# Recognition of a DUF7716 domain by a helical minibinder

A tryptophan on a surface loop is the landmark of this site on a DUF7716 domain-containing protein from Actinomycetes. The site also takes in a strand tyrosine, several aspartates and the end of a helix.

Target sequence: MEMLLGRVLCTAGELPWTHALFAPPDSRFDDESLPVLVWDVDDVADGATDLPSQASVLGYEYVLGIDDVQSIVANARAQRPGATTADLLLAFQHYLARDAFVVWTR

Starting binder, 80 residues: SNARIRELEGQIAEVEVELAPLNKIRVGLRKQAHQAKIKGKDKELAEVEAGKVVIVVPIRPLAERKQELEDELARAKAAQ

Predicted complex (target, then binder):
Amino acid sequence: MEMLLGRVLCTAGELPWTHALFAPPDSRFDDESLPVLVWDVDDVADGATDLPSQASVLGYEYVLGIDDVQSIVANARAQRPGATTADLLLAFQHYLARDAFVVWTR
Amino acid sequence: SNARIRELEGQIAEVEVELAPLNKIRVGLRKQAHQAKIKGKDKELAEVEAGKVVIVVPIRPLAERKQELEDELARAKAAQ
């Protein structure tokens, strides 16, 4: 399923946790309008790549499991119940850089 | 100045060369952890999660340096 990154973050809890997030190579994750794929990892093409066939044709690369996306968003919303899409994007970028949740001081 | 922009771009490229193999390992570990979780392989998951913590150690200072250079580059371009 093709989606915008901001939409993935805002609706993360509604997405299948067994799916993964894929993005074009060398993507910057500071843009909520980045086109991404949310796809089942078990649908990976026969041995040629780790990617679903659609992602492989488009050159998309694995970023993160949806379970981790859900954990990032849940953590951010626990710290800021009214977290905006921009807040969620910052939390996502922090996790990608650090493999750790952002910590916000109130 | 165009010379400062080229210098910053070169420094960023050097950091990216160092980061690339480490980030590839980190993404592989993220994928392995996710698959272990799907399959209920708790011991494998714990081992992979520990590996993710270890790989962050060399990545963190490089990622921080890259961010500093990118911020400096953005300022240099804005002043153009």

All structures and effects on binding described here come from computation, not from experiment.

On the binder's first helix, K37 and I38 lie against the target's tryptophan, W17, while H34 hydrogen-bonds to the loop backbone and to target Y62 and D67. Binder V27 and K31 rest on Y62, and binder R26 and R30 pair with target D99, which also meets V56 of the binder's second helix. Each mutant is made from, and compared with, the best design so far, called the reference.

## E70→D

The mutant ranks about level with the start. Neither acid makes a lasting contact with the target from this second-helix position, and E70 stays.

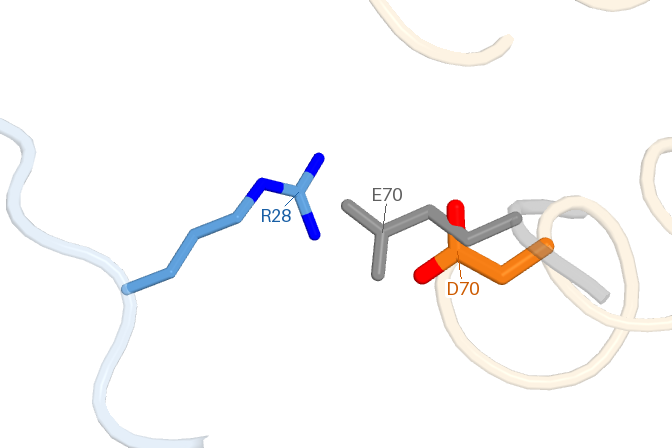
Binder E70→D with target R28; the old side chain is gray, the new one orange and the target's residues blue. Throughout, dashed lines are the polar contacts of just the one model drawn; the description keeps to bonds found in a majority of the models.

## H34→W

This mutation is predicted to impair binding severely. Tryptophan spreads over target H19, A20, V41, Y62 and G65 and bonds to the T18 backbone, but histidine's hydrogen bonds are gone. Binder V27 also loses Y62, and binder I38 loses W17, which suggests that the large ring displaces the helix.

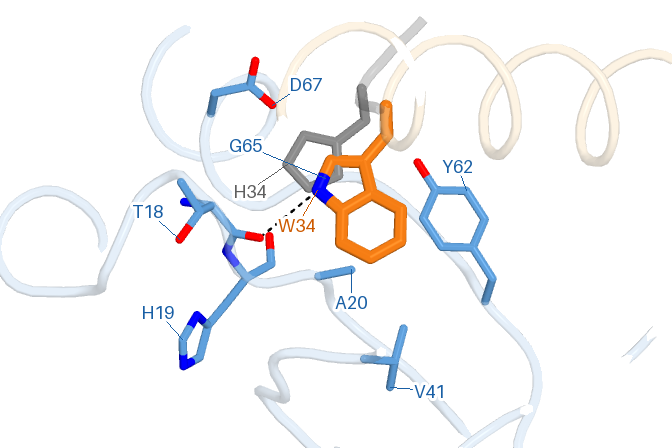
Binder H34→W among target T18, H19, A20, V41, Y62, G65 and D67.

## E64→I

Predicted binding is essentially unchanged. The glutamate, on the second helix, only grazes target R98, so little seems lost when isoleucine finds no steady partner. The start remains the reference.

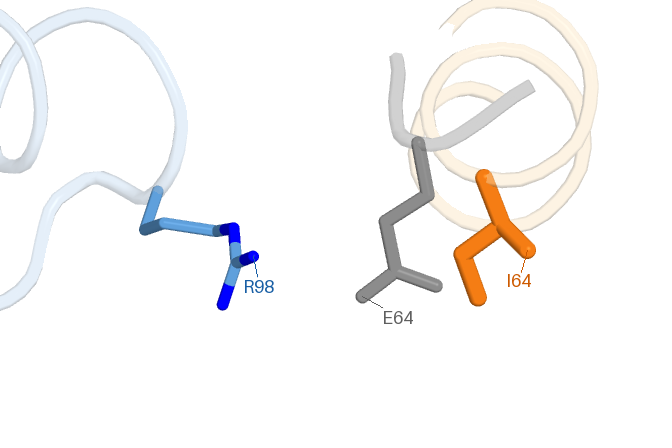
Binder E64→I with target R98.

## I38→V

Valine ranks about the same as isoleucine. It keeps the contacts with target W17 and T18, so the extra carbon appears dispensable. The mutation is not kept.

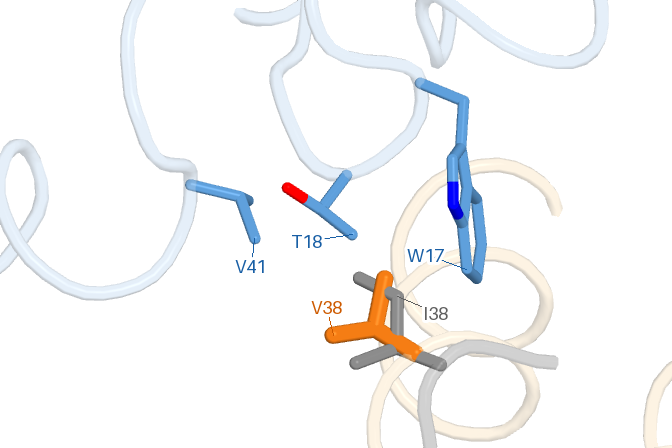
Binder I38→V with target W17, T18 and V41.

## E64→D

The shorter acid is predicted to improve binding. Aspartate forms a salt bridge with target R98 where glutamate hardly engages, probably because it holds the same charge in a better place. Although binder H34 loses its bond to the target's H19 backbone, this mutant becomes the reference.

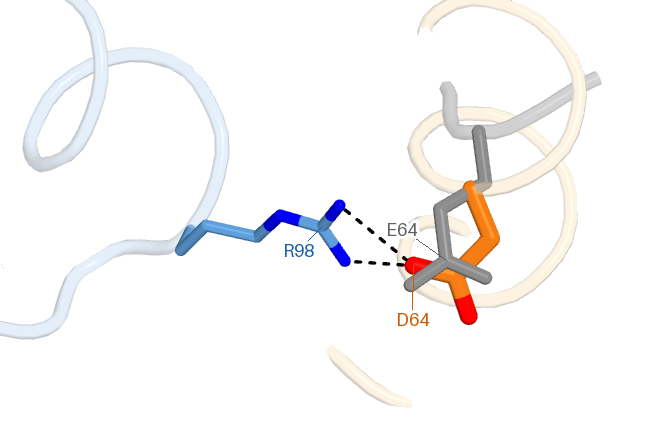
Binder E64→D with target R98.

## H34→V

This mutant ranks far worse. It cannot be placed reliably on the target, so its contacts are unknown. A small, branched side chain presumably replaces neither histidine's flat surface against target T18 and G65 nor its hydrogen bonds.

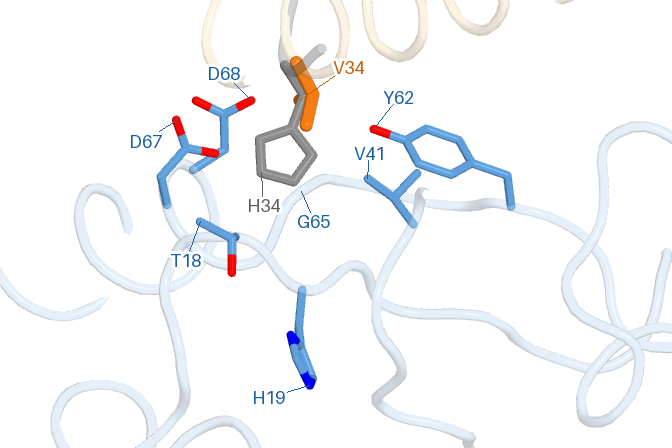
Binder H34→V with target T18, H19, V41, Y62, G65, D67 and D68.

## K37→F

Phenylalanine is predicted to destabilize the complex greatly. Lysine both lies along target W17 and forms a salt bridge with target D67. The ring touches both residues but offers no charge, which likely leaves the aspartate partly covered and short of a partner. A new contact between binder Q35 and target V41 does not compensate.

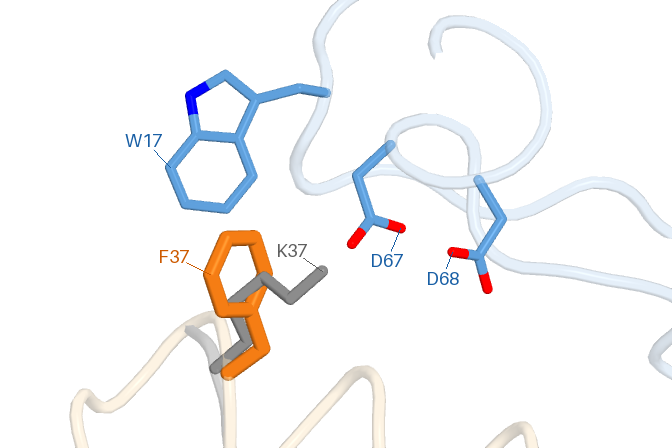
Binder K37→F with target W17, D67 and D68.

## A63→W

The mutant ranks worse than the reference. Alanine, on the second helix, only brushes target A97 and R98, whereas tryptophan presses against both. Binder H34 regains its bond to the target's H19 backbone, but the salt bridge from binder D64 to R98 is lost, and that is the likely cost.

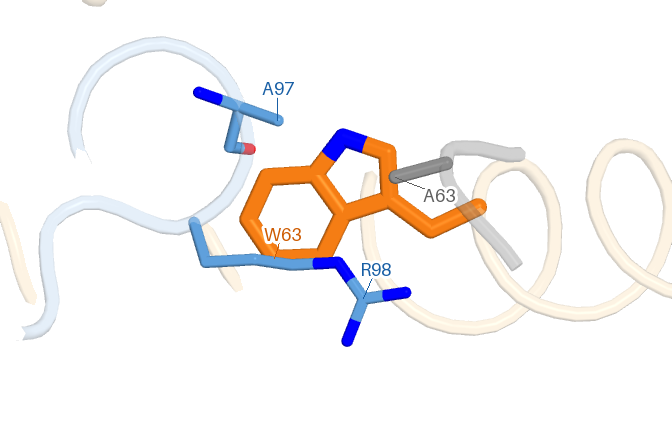
Binder A63→W with target A97 and R98.

## K37→H

Histidine here is predicted to impair binding. It still touches target W17, but a hydrogen bond replaces the salt bridge to target D67. Nearby, binder H34 changes backbone partners and loses its bond to target Y62. Taken with the phenylalanine mutant, this suggests that D67 is best met by a full positive charge.

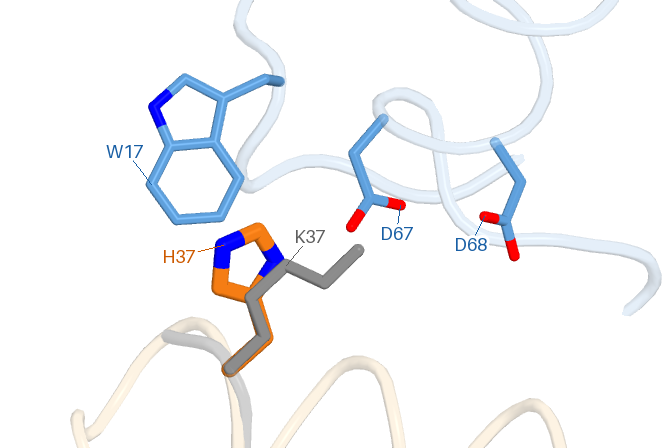
Binder K37→H with target W17, D67 and D68.

## H34→F

The ranking hardly moves. Phenylalanine gives up histidine's hydrogen bonds but fits against target T18, H19, A20, V41, Y62, G65 and D67. Elsewhere, binder Q35 gains target V41 and binder R30 loses target L64. Since tryptophan and valine both fare badly, a single flat ring seems to be what matters, with broader packing able to stand in for polar bonds. H34 is retained.

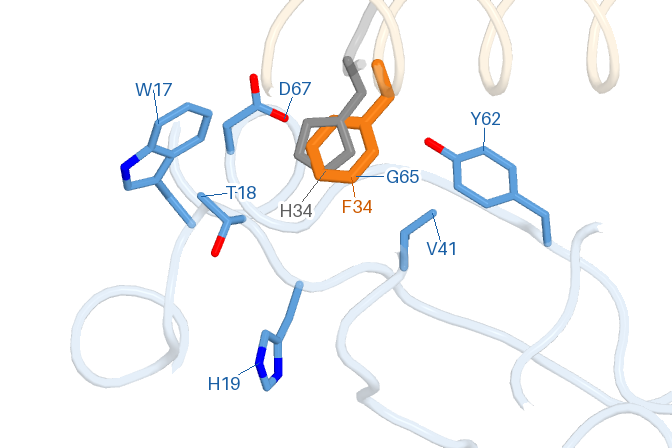
Binder H34→F among target W17, T18, H19, V41, Y62, G65 and D67.

## K31→V

This mutation is predicted to destabilize the complex. Both side chains touch target Y62, but in the mutant the neighboring binder R30 no longer leans on target L96. Valine's branched shape, which suits helices poorly, may disturb this turn.

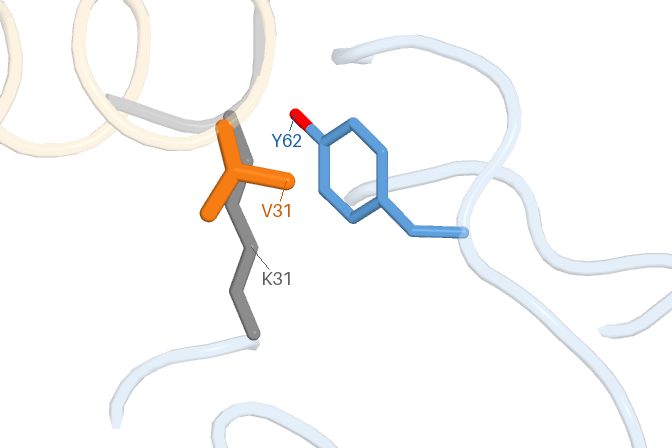
Binder K31→V with target Y62.

## I38→W

With tryptophan, the design ranks far worse. The contacts with target W17 and T18 persist, but binder H34 rearranges, trading its bonds to target Y62 and the W17 backbone for bonds to the T18 and H19 backbone. As valine is tolerated, excess bulk beside the loop is the probable cause.

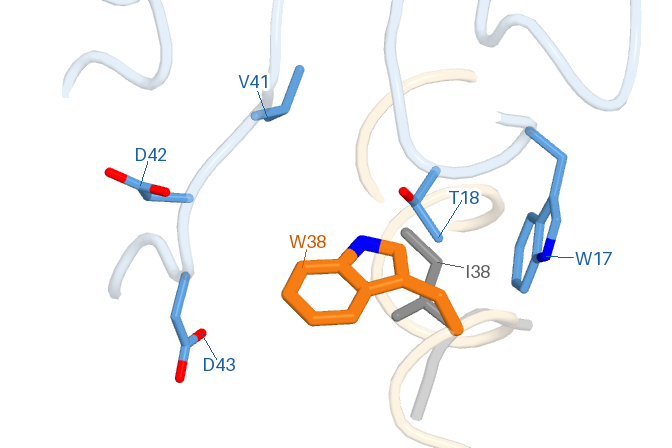
Binder I38→W with target W17, T18, V41, D42 and D43.

## D64→W

Replacing the aspartate is predicted to impair binding. The salt bridge to target R98 disappears and tryptophan makes no stable contact in return, which supports the view that the ion pair gives D64 its advantage.

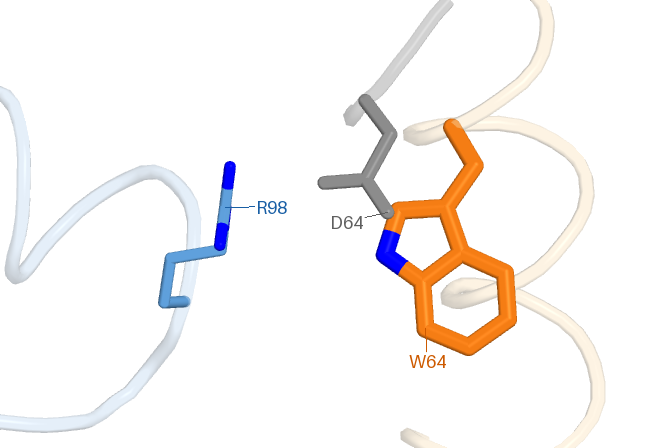
Binder D64→W with target R98.

## Q67→M

Methionine ranks worse. Like glutamine, it only skims target R98 from the second helix, so its own contacts do not explain the result. The effect may be indirect: binder R60 now sits close to R98, where like charges would repel. Binder Q35 also gains a contact with target V41.

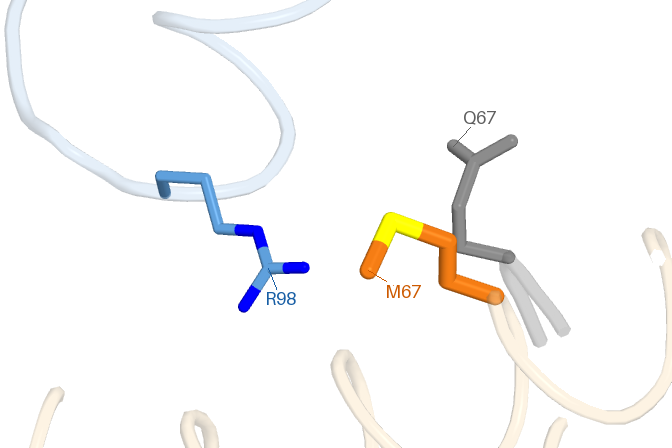
Binder Q67→M with target R98.

## A63→R

Arginine is predicted to destabilize the complex. Where alanine makes only light contact, it lies against target R98 and brings positive charges together. Repulsion is plausible, and the tryptophan mutant suggests that size counts too.

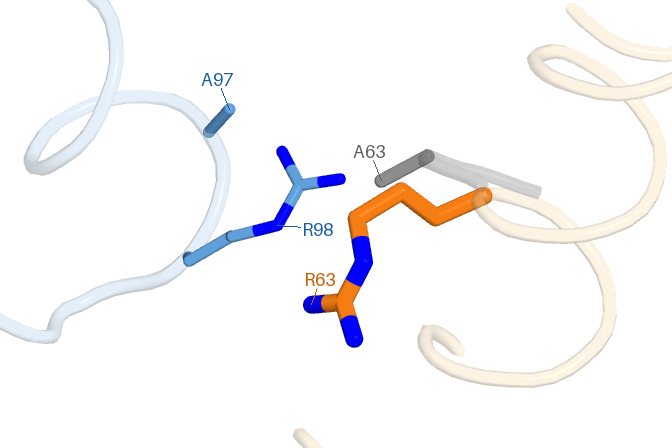
Binder A63→R with target A97 and R98.

## V27→T

This mutant ranks better and becomes the reference, carrying T27 along with D64. Threonine resembles valine in shape and rests on the same target residue, Y62. Its hydroxyl may suit a partly exposed position, but the contacts show no clear cause.

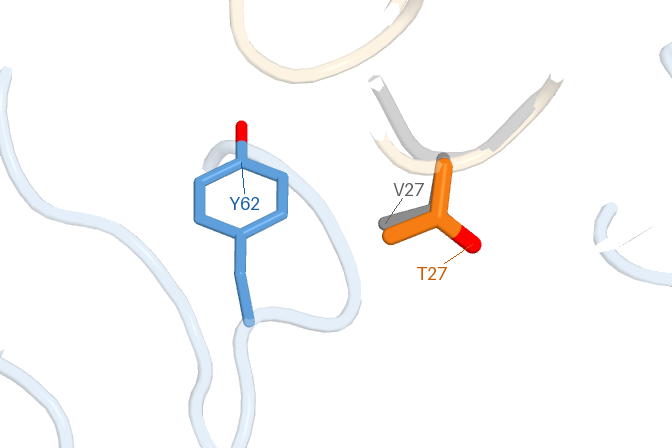
Binder V27→T with target Y62.

## K31→F

The mutation is predicted to leave binding much as it is. Phenylalanine keeps the contact with target Y62 and extends to target V41 and D50, yet the added surface brings no clear gain. K31 stays.

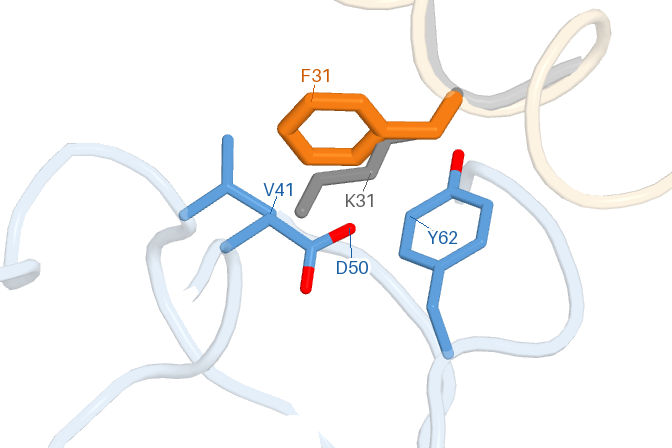
Binder K31→F with target V41, D50 and Y62.

## R26→L

Leucine is predicted to stabilize the complex, and it is kept. Arginine pairs with target D99 and bonds to the backbone of target L96 and A97, while leucine simply rests against D99. Other binder residues take up polar roles: K52 pairs with D99, R30 bonds to the target's Y95 backbone and R60 to its R98 backbone. This reorganization seems to outweigh the losses, which include a salt bridge between binder E16 and target R28.

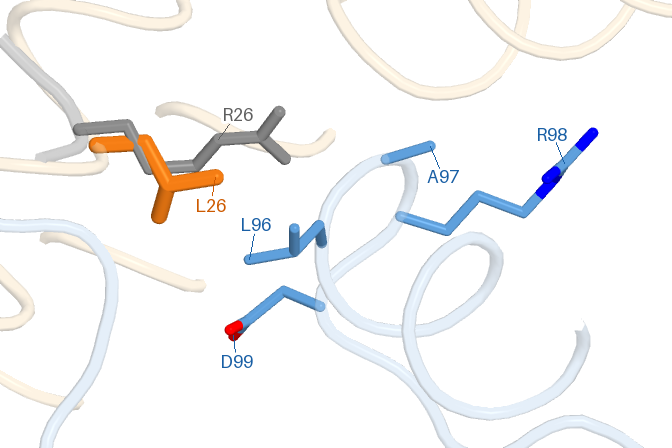
Binder R26→L with target L96, A97, R98 and D99.

## R26→L/V27→T/E64→D

The best design combines these mutations. It ranks far better than the start, and its interface is modelled with confidence.

Final binder: SNARIRELEGQIAEVEVELAPLNKILTGLRKQAHQAKIKGKDKELAEVEAGKVVIVVPIRPLADRKQELEDELARAKAAQ

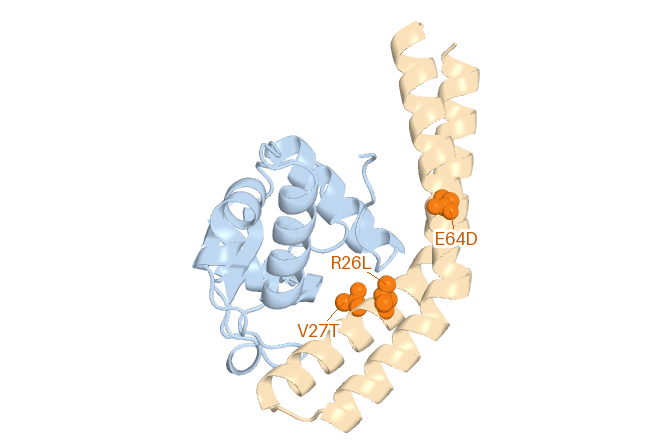
The final complex, with the target pale blue, the binder pale orange and the side chains of R26→L/V27→T/E64→D as orange spheres.

## What this target wants from a binder

Around the target's W17 loop, the predictions favor a close match of size and charge. Binder position 34 calls for a single aromatic ring, histidine or phenylalanine. Position 37 does best with lysine, which both touches W17 and pairs with target D67, and position 38 suits a modest aliphatic residue, isoleucine or valine. Against target Y62, threonine is preferred to valine at binder position 27, and either lysine or phenylalanine serves at 31.

Around target R98 and D99, the predictions favor leucine at binder position 26, a small alanine at 63 and aspartate at 64 to pair with R98. Binder R30, K52, V56 and R60 complete this patch in the model, though no mutant tests them directly.

The predictions disfavor tryptophan at binder positions 34, 38, 63 and 64, valine at 31 or 34, methionine at 67, loss of the charge at 37, and an arginine at 63 facing target R98. On this surface, a larger side chain that touches more of the target is no assurance of better predicted binding.